# A Minibinder for an Acorn Worm Fatty Acid-Binding Protein

A phenylalanine on a loop marked the binding site on the target, a liver-like fatty acid-binding protein from Enteropneusta.

Target sequence, possibly a single domain: MAGCDTADLVGKWELVRHENSEALFAAIGVPEELRQKMAAIKNTMDIQEQDGDWVITETTFPGQPDRVQKFRLGQEEELPTLFGKRKCIVTLEGGKLMNRSANPEEPIEFVGCREVINGELVVKAILPKKDVVGTAYYAKIG

Starting binder, 65 residues: MSEEELNFTPEQIEEAERILRQKIEENASPEAAMAYFFAALKKRFRRSKISEKQIIRLVLYVIDQ

Predicted structure:
């Protein structure tokens, strides 16, 4: 069966670079004085999948607990977004893990996209109403 | 950096730490959590004599623990 290969997404990943992060930071209200600090954050992201159950675990800040997201594809789940916790539906589309709001009465202010391109995990925060896409690149670690 | 240089009480610092934990849970990335943490602190201290620069210093203090 031709389809998406979830094995490419699974693994432990470390943030190595950004593209267009200044535009993303500005669009979500990060003051200029904090942007250098934010650009220096090196988090890790652990993506696991077992029998349709996805678990994404991310480091956050020094001394803070990791964030854990759990979901099944196509199911409504309450997940964190740039705009707070929202009911979302996560789908796998052509190798891309897509996160969209499930609530049709809310404005579409954010779409999340995760995919592997040339061995790197590429994570996009897409803000359609502001015409901004922020991209973060992760290298696979051990 | 001392709490006196921050110009915030220990109780205000504890409140800021609780707000940070809430924003971490509510947001998908550390960058978004920091942005909404800053916005939440600005709202919390809007009616105070606390300047935006002092709020930025509080953010940096709390996230660098």
């Amino acid at each position: 069966m031709a389809g998406c290969d979830t094995a490419d997404l699974v693994g432990k990943w470390e943030l190595v670079r950004h593209e267009n992060s200044e535009a993303l930071f500005a669009a979500i209200g990060v003051p200029e004085e904090l942007r250098q600090k934010m650009a220096a954050i090196k988090n890790t992201m652990d993506i696991q999948e077992q029998d349709g159950d996805w678990v994404i675990t991310e480091t956050t800040f020094p001394g803070q607990p990791d964030r854990v997201q759990k979901f099944r594809l196509g199911q409504e789940e309450e997940l964190p977004t740039l705009f707070g916790k929202r009911k979302c539906i996560v789908t796998l589309e052509g190798g891309k893990l897509m996160n969209r709001s499930a609530n049709p009465e809310e404005p579409i202010e954010f779409v999340g996209c995760r995919e592997v391109i040339n061995g790197e995990l590429v994570v996009k925060a897409i803000l359609p109403k502001k015409d901004v896409v922020g991209t973060a690149y992760y290298a696979k670690i051990g | 950096m001392s709490e006196e240089e921050l110009n915030f009480t220990p109780e205000q610092i504890e409140e800021a730490e609780r707000i940070l934990r809430q924003k971490i849970e509510e947001n998908a990335s550390p960058e978004a959590a920091m942005a909404y943490f800053f916005a939440a602190l600005k709202k919390r201290f809007r009616r105070s004599k606390i300047s935006e620069k002092q709020i930025i210093r509080l953010v940096l203090y709390v996230i660098d623990q």

That phenylalanine, target Phe61, touched helices 2, 3 and 4 of the binder. Nearby, target Leu34 met several hydrophobic side chains, and target Lys37 formed a salt bridge with binder Asp64. All structures and binding effects were computed by prediction, and none was measured. Each trial changed the best binder so far, called the template.

## Trial 1. Position 36

At first pass, changing tyrosine 36 to arginine seemed to hurt predicted binding greatly. Tyr36, in helix 3, had hydrogen-bonded to the backbone of target Leu82. The variant could not be placed reliably, so the cause remained uncertain.

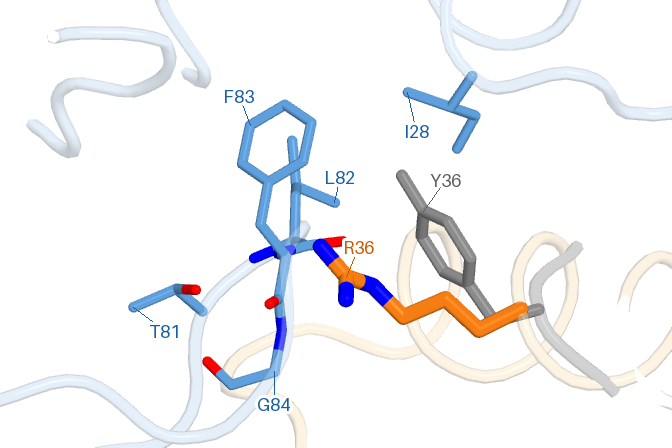
Tyrosine 36 (gray) to arginine (orange), overlaid on the earlier pose, with target Ile28, Leu82 and Phe83 (blue). In every panel, a dashed line is a polar contact in that particular model; the description keeps to bonds found in a majority of the models.

## Trial 2. Position 28

Carrying alanine 28 to isoleucine, the binder was predicted to bind more strongly, and it became the template. This loop residue exchanged contact with target Pro80 for Thr81, Leu82 and Phe110, and its backbone hydrogen-bonded to target Arg67. The larger side chain plausibly covered hydrophobic surface left open in this template.

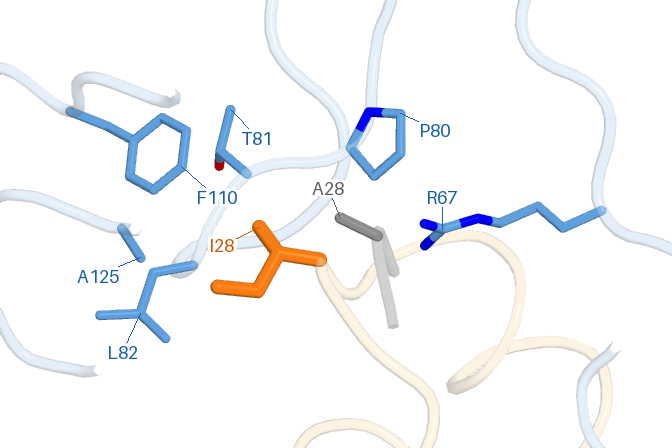
Alanine 28 to isoleucine, with target Arg67, Thr81, Leu82 and Phe110.

## Trial 3. Position 31

Glutamate 31 to glutamine gave a better predicted binder and was carried forward. This helix 3 residue lost a hydrogen bond to target His18 but added Met38 to its contacts with Phe25 and Ile41. A neutral amide probably suited these nonpolar neighbors better than a charge.

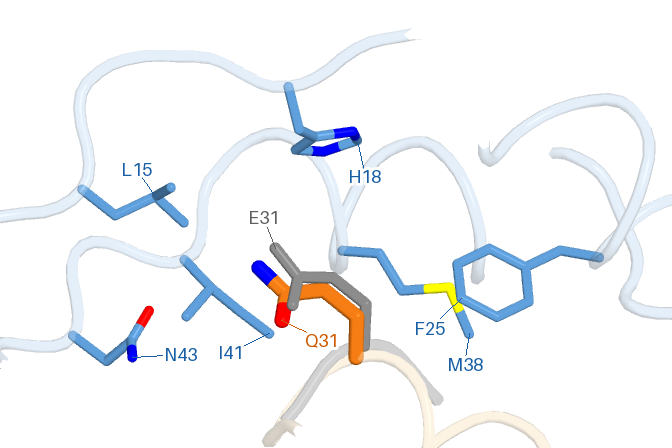
Glutamate 31 to glutamine, with target His18, Phe25, Met38 and Ile41.

## Trial 4. Positions 25 and 35

With glutamate 25 to lysine and alanine 35 to glutamine, the modelled interaction lost much strength. In helix 2, position 25 still grazed target Lys85, now with a like charge. In helix 3, position 35 left target Phe25 for Ile28 and Val30. Repulsion or crowding could have been responsible.

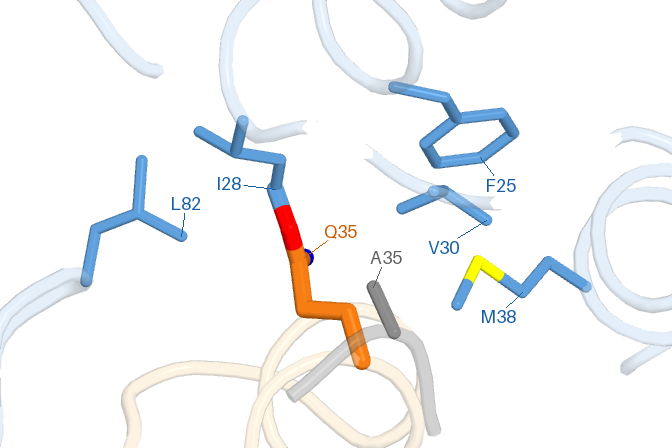
Alanine 35 to glutamine, with target Phe25, Ile28 and Val30.

## Trial 5. Position 63

Isoleucine 63 to methionine appeared to harm predicted binding severely. Both side chains reached target Phe61 from helix 4, but binder Leu20 lost its contact with that ring. Flexible methionine may have supported the cluster less well than branched isoleucine.

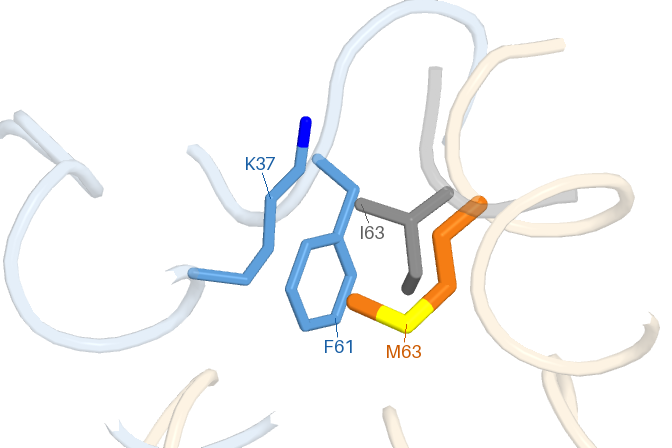
Isoleucine 63 to methionine, with target Lys37 and Phe61.

## Trial 6. Position 60

With leucine 60 changed to tyrosine, the binder was expected to be weaker than the template. This helix 4 residue kept target Leu34 and Lys37 and gained a hydrogen bond to the Glu33 backbone. The contacts did not explain the loss, though the ring may have been too bulky.

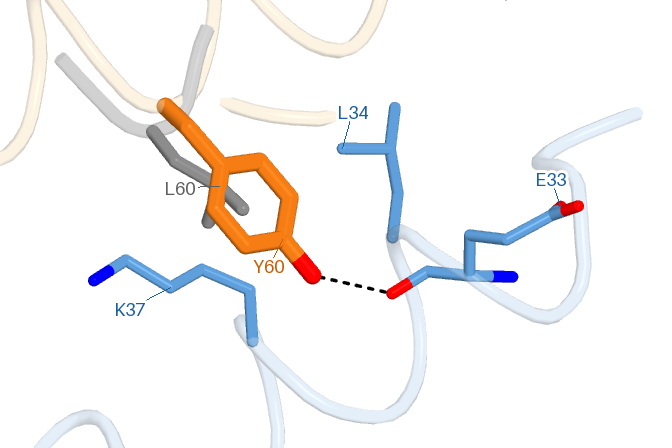
Leucine 60 to tyrosine, with target Glu33, Leu34 and Lys37.

## Trial 7. Position 52

Glutamate 52 to methionine brought essentially no change in predicted binding. Glu52, in helix 4, had only brushed target Pro31, and methionine found no lasting partner.

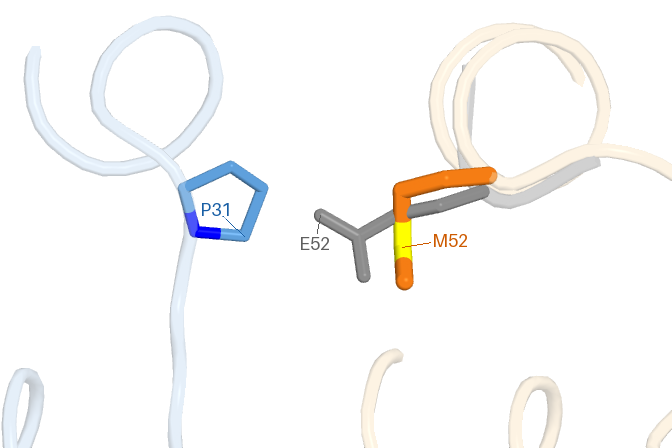
Glutamate 52 to methionine, with target Pro31.

## Trial 8. Position 23

The lysine 23 to alanine variant roughly kept the template's computed strength. Neither side chain engaged the target consistently from this spot in helix 2.

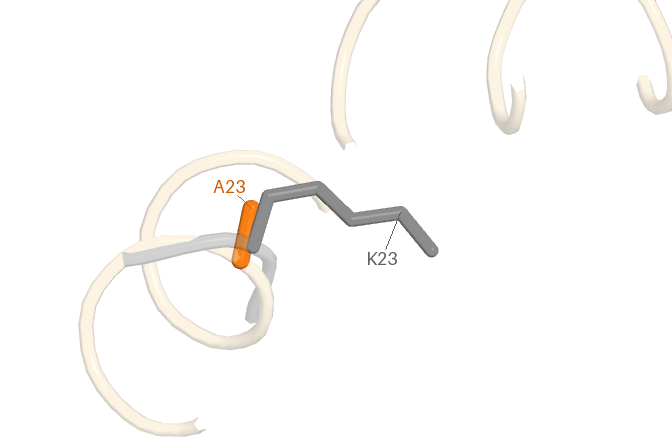
Lysine 23 to alanine, with no target residue close enough to draw.

## Trial 9. Positions 27 and 39

Asparagine 27 to phenylalanine, with alanine 39 to phenylalanine, seemed to help predicted binding, and both entered the template. Loop residue 27 kept its backbone hydrogen bond to target Arg67 and now lay against Leu82, Phe83 and Gly84. Position 39, in helix 3, previously without a stable partner, reached target Ile28, Gly29 and Val30. Both rings plausibly buried nonpolar surface, but neither was tested alone.

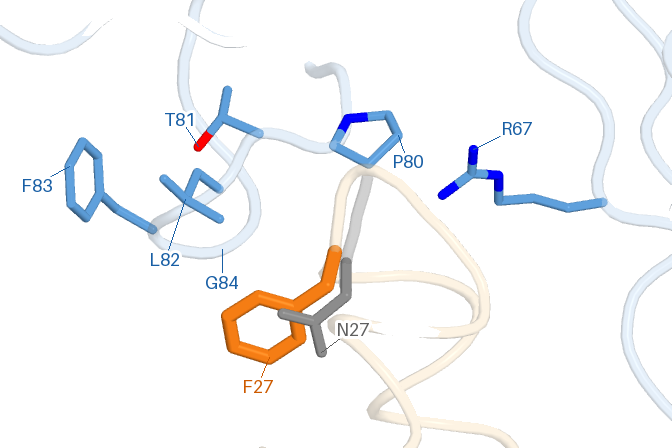
Asparagine 27 to phenylalanine, with target Arg67, Leu82, Phe83 and Gly84.

## Trial 10. Positions 25 and 35

Carrying glutamate 25 to arginine and alanine 35 to leucine, the binder was predicted to be far weaker. Arg25 lay at the fringe of target Arg67 and Lys85. Leu35 left target Phe25 for Ile28 and Val30, while binder Phe39 lost its hold on that patch. As in trial 4, charge and bulk rose together and could not be separated.

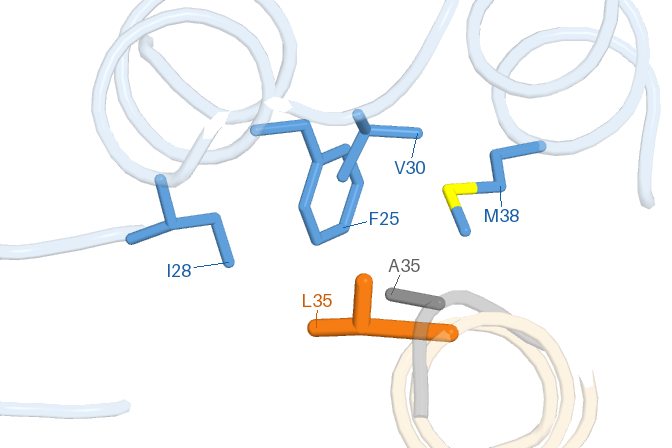
Alanine 35 to leucine, with target Phe25, Ile28 and Val30.

## Trial 11. Position 28

Isoleucine 28 to alanine made little difference to predicted binding, and isoleucine stayed. Contact with target Leu82 disappeared, but backbone hydrogen bonds to Arg67 and Thr81 survived. Binder Phe27 now also covered Leu82, perhaps making the side chain less important than in trial 2.

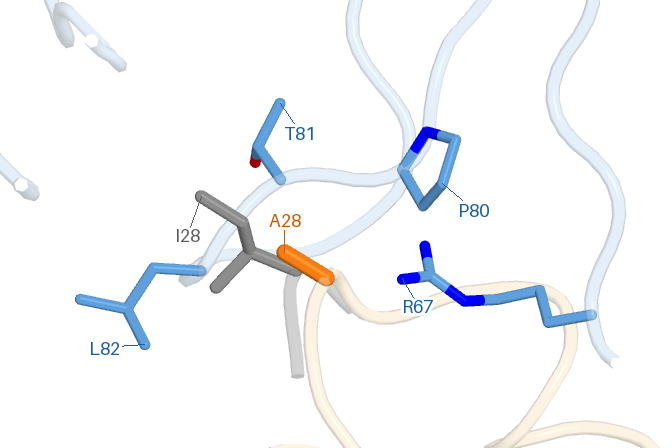
Isoleucine 28 to alanine, with target Arg67, Thr81 and Leu82.

## Trial 12. Position 57

The interaction of the arginine 57 to histidine variant held about the same modelled strength. This helix 4 position made no persistent target contact with either residue.

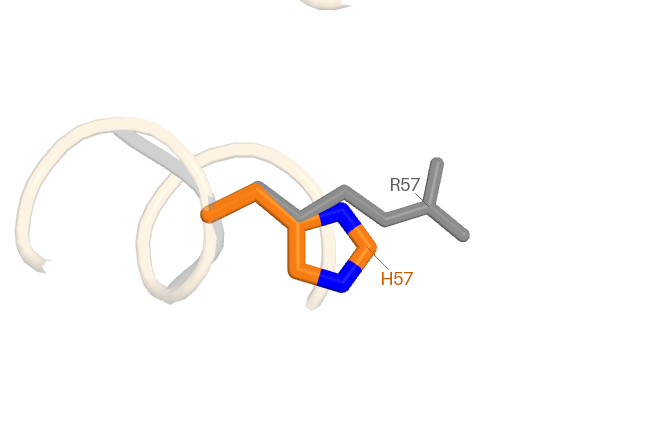
Arginine 57 to histidine, with no target residue within drawing range.

## Trial 13. Position 60

Leucine 60 to isoleucine looked neutral for predicted binding. The side chain kept target Leu34 and traded Lys37 for Glu33, while binder Met34 lost touch with target Leu34. A residue of equal size was apparently tolerated.

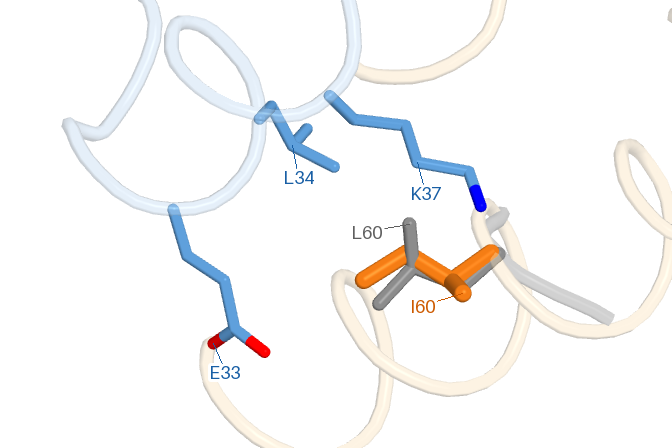
Leucine 60 to isoleucine, with target Glu33, Leu34 and Lys37.

## Trial 14. Position 63

Carrying isoleucine 63 to methionine, the current template was expected to bind more weakly. Isoleucine had touched both target Lys37 and Phe61, whereas methionine reached only Phe61. Shape again seemed to matter beyond hydrophobicity.

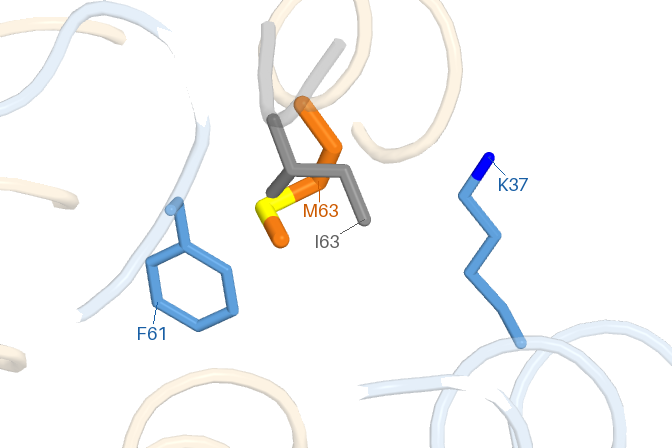
Isoleucine 63 to methionine, beside target Lys37 and Phe61.

## Trial 15. Positions 28 and 56

Isoleucine 28 to alanine, with isoleucine 56 to valine, left predicted binding about level. Ala28 again gave up target Leu82 but kept its backbone bonds. In helix 4, the shorter valine still reached target Pro31, Glu33 and Leu34.

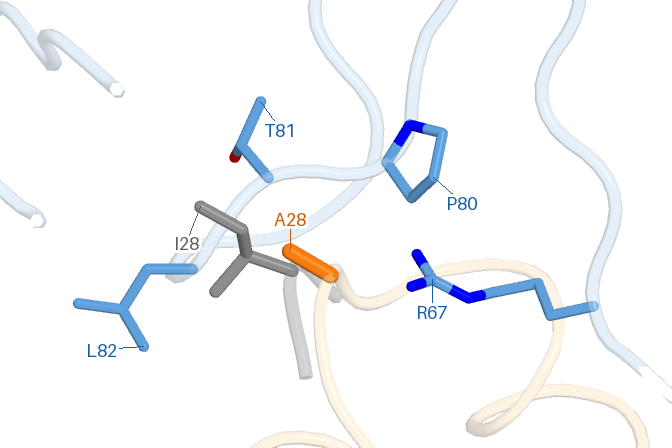
Isoleucine 28 to alanine, beside target Arg67, Thr81 and Leu82.

## Trial 16. Position 59

The valine 59 to leucine variant lost computed strength against the template. Both residues touched target Leu34 from helix 4, while binder Met34 lost that contact. The same loss was harmless in trial 13, so crowding by the longer side chain was only a tentative explanation.

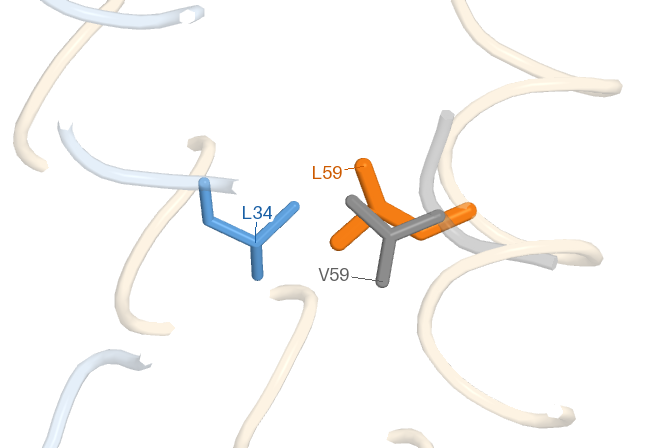
Valine 59 to leucine, with target Leu34.

## Trial 17. Positions 63 and 65

Isoleucine 63 to lysine, with glutamine 65 to glutamate, appeared to hurt predicted binding. Lys63 kept target Phe61 but lost Lys37, as did binder Met34, and the Asp64 salt bridge broke. Terminal residue 65 still only skimmed target Pro62. Repulsion between the lysines was plausible, although neither change was isolated.

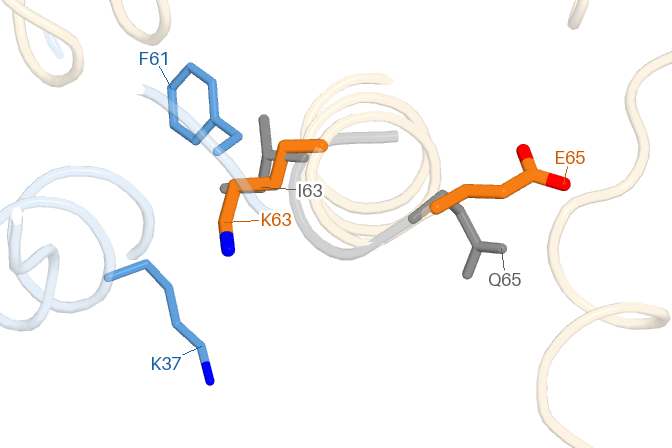
Isoleucine 63 to lysine and glutamine 65 to glutamate, with target Lys37 and Phe61.

## Trial 18. Position 60

With leucine 60 changed to asparagine, the binder was predicted to be much like the template. Asparagine gave up target Leu34 but hydrogen-bonded to Glu33 and Lys37. Polar contacts apparently compensated for hydrophobic ones beside these charged residues.

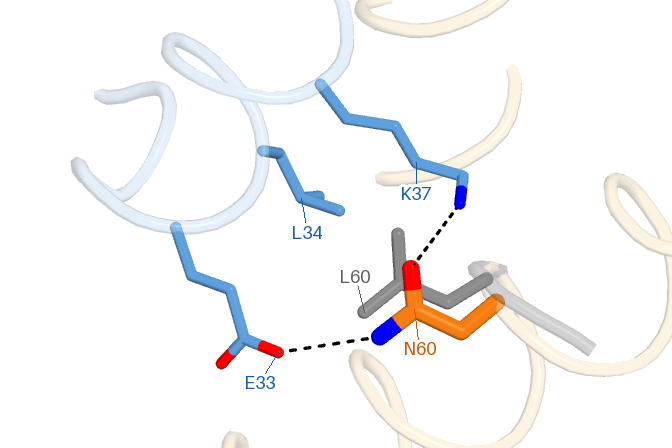
Leucine 60 to asparagine, with target Glu33, Leu34 and Lys37.

## Trial 19. Positions 57 and 63

Arginine 57 to histidine, with isoleucine 63 to methionine, gave a worse predicted binder. His57 had no regular partner, and Met63 again kept target Phe61 but lost Lys37. Trials 12 and 14, which tested each change alone, implicated methionine.

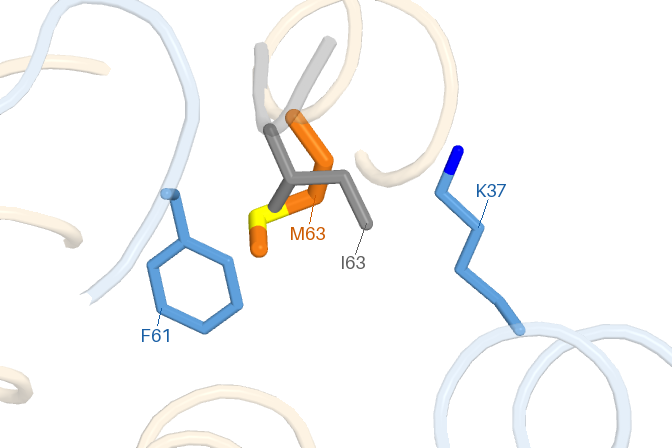
Isoleucine 63 to methionine, near target Lys37 and Phe61.

## The final design

The best design was the template from trial 9, carrying Phe27, Ile28, Gln31 and Phe39. It was predicted to bind far better than the starting binder, through a confidently modelled interface.

Final sequence: MSEEELNFTPEQIEEAERILRQKIEEFISPQAAMAYFFFALKKRFRRSKISEKQIIRLVLYVIDQ

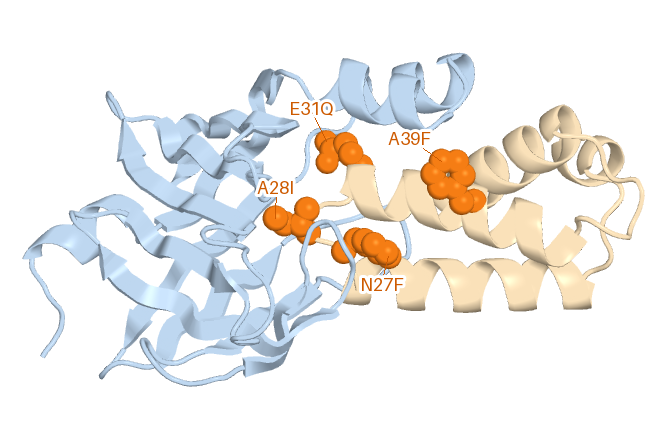
The final complex, with the target pale blue, the binder pale orange and side chains differing from the start as orange spheres.

## What the target wanted

The predictions favored hydrophobic cover over several patches. Binder Leu20, Ile24, Pro30 and Ile63 surrounded target Phe61, with isoleucine preferred to methionine at 63. Binder Met34, Phe38, Ile56, Val59 and Leu60 gathered around target Leu34, and Asp64 paired with target Lys37. Phenylalanines at 27 and 39, favored as a pair, covered the target's Leu82 loop and its Ile28 to Val30 stretch.

Neutral glutamine was preferred to glutamate at 31. Position 28 supplied backbone hydrogen bonds and accepted alanine once both phenylalanines were present. Position 60 tolerated medium-sized residues, polar or nonpolar, and positions 23, 52 and 57 were indifferent to the changes tried.

The predictions argued against arginine at 36, leucine at 59, tyrosine at 60, lysine at 63 paired with glutamate at 65, and a positive charge at 25 combined with a residue larger than alanine at 35.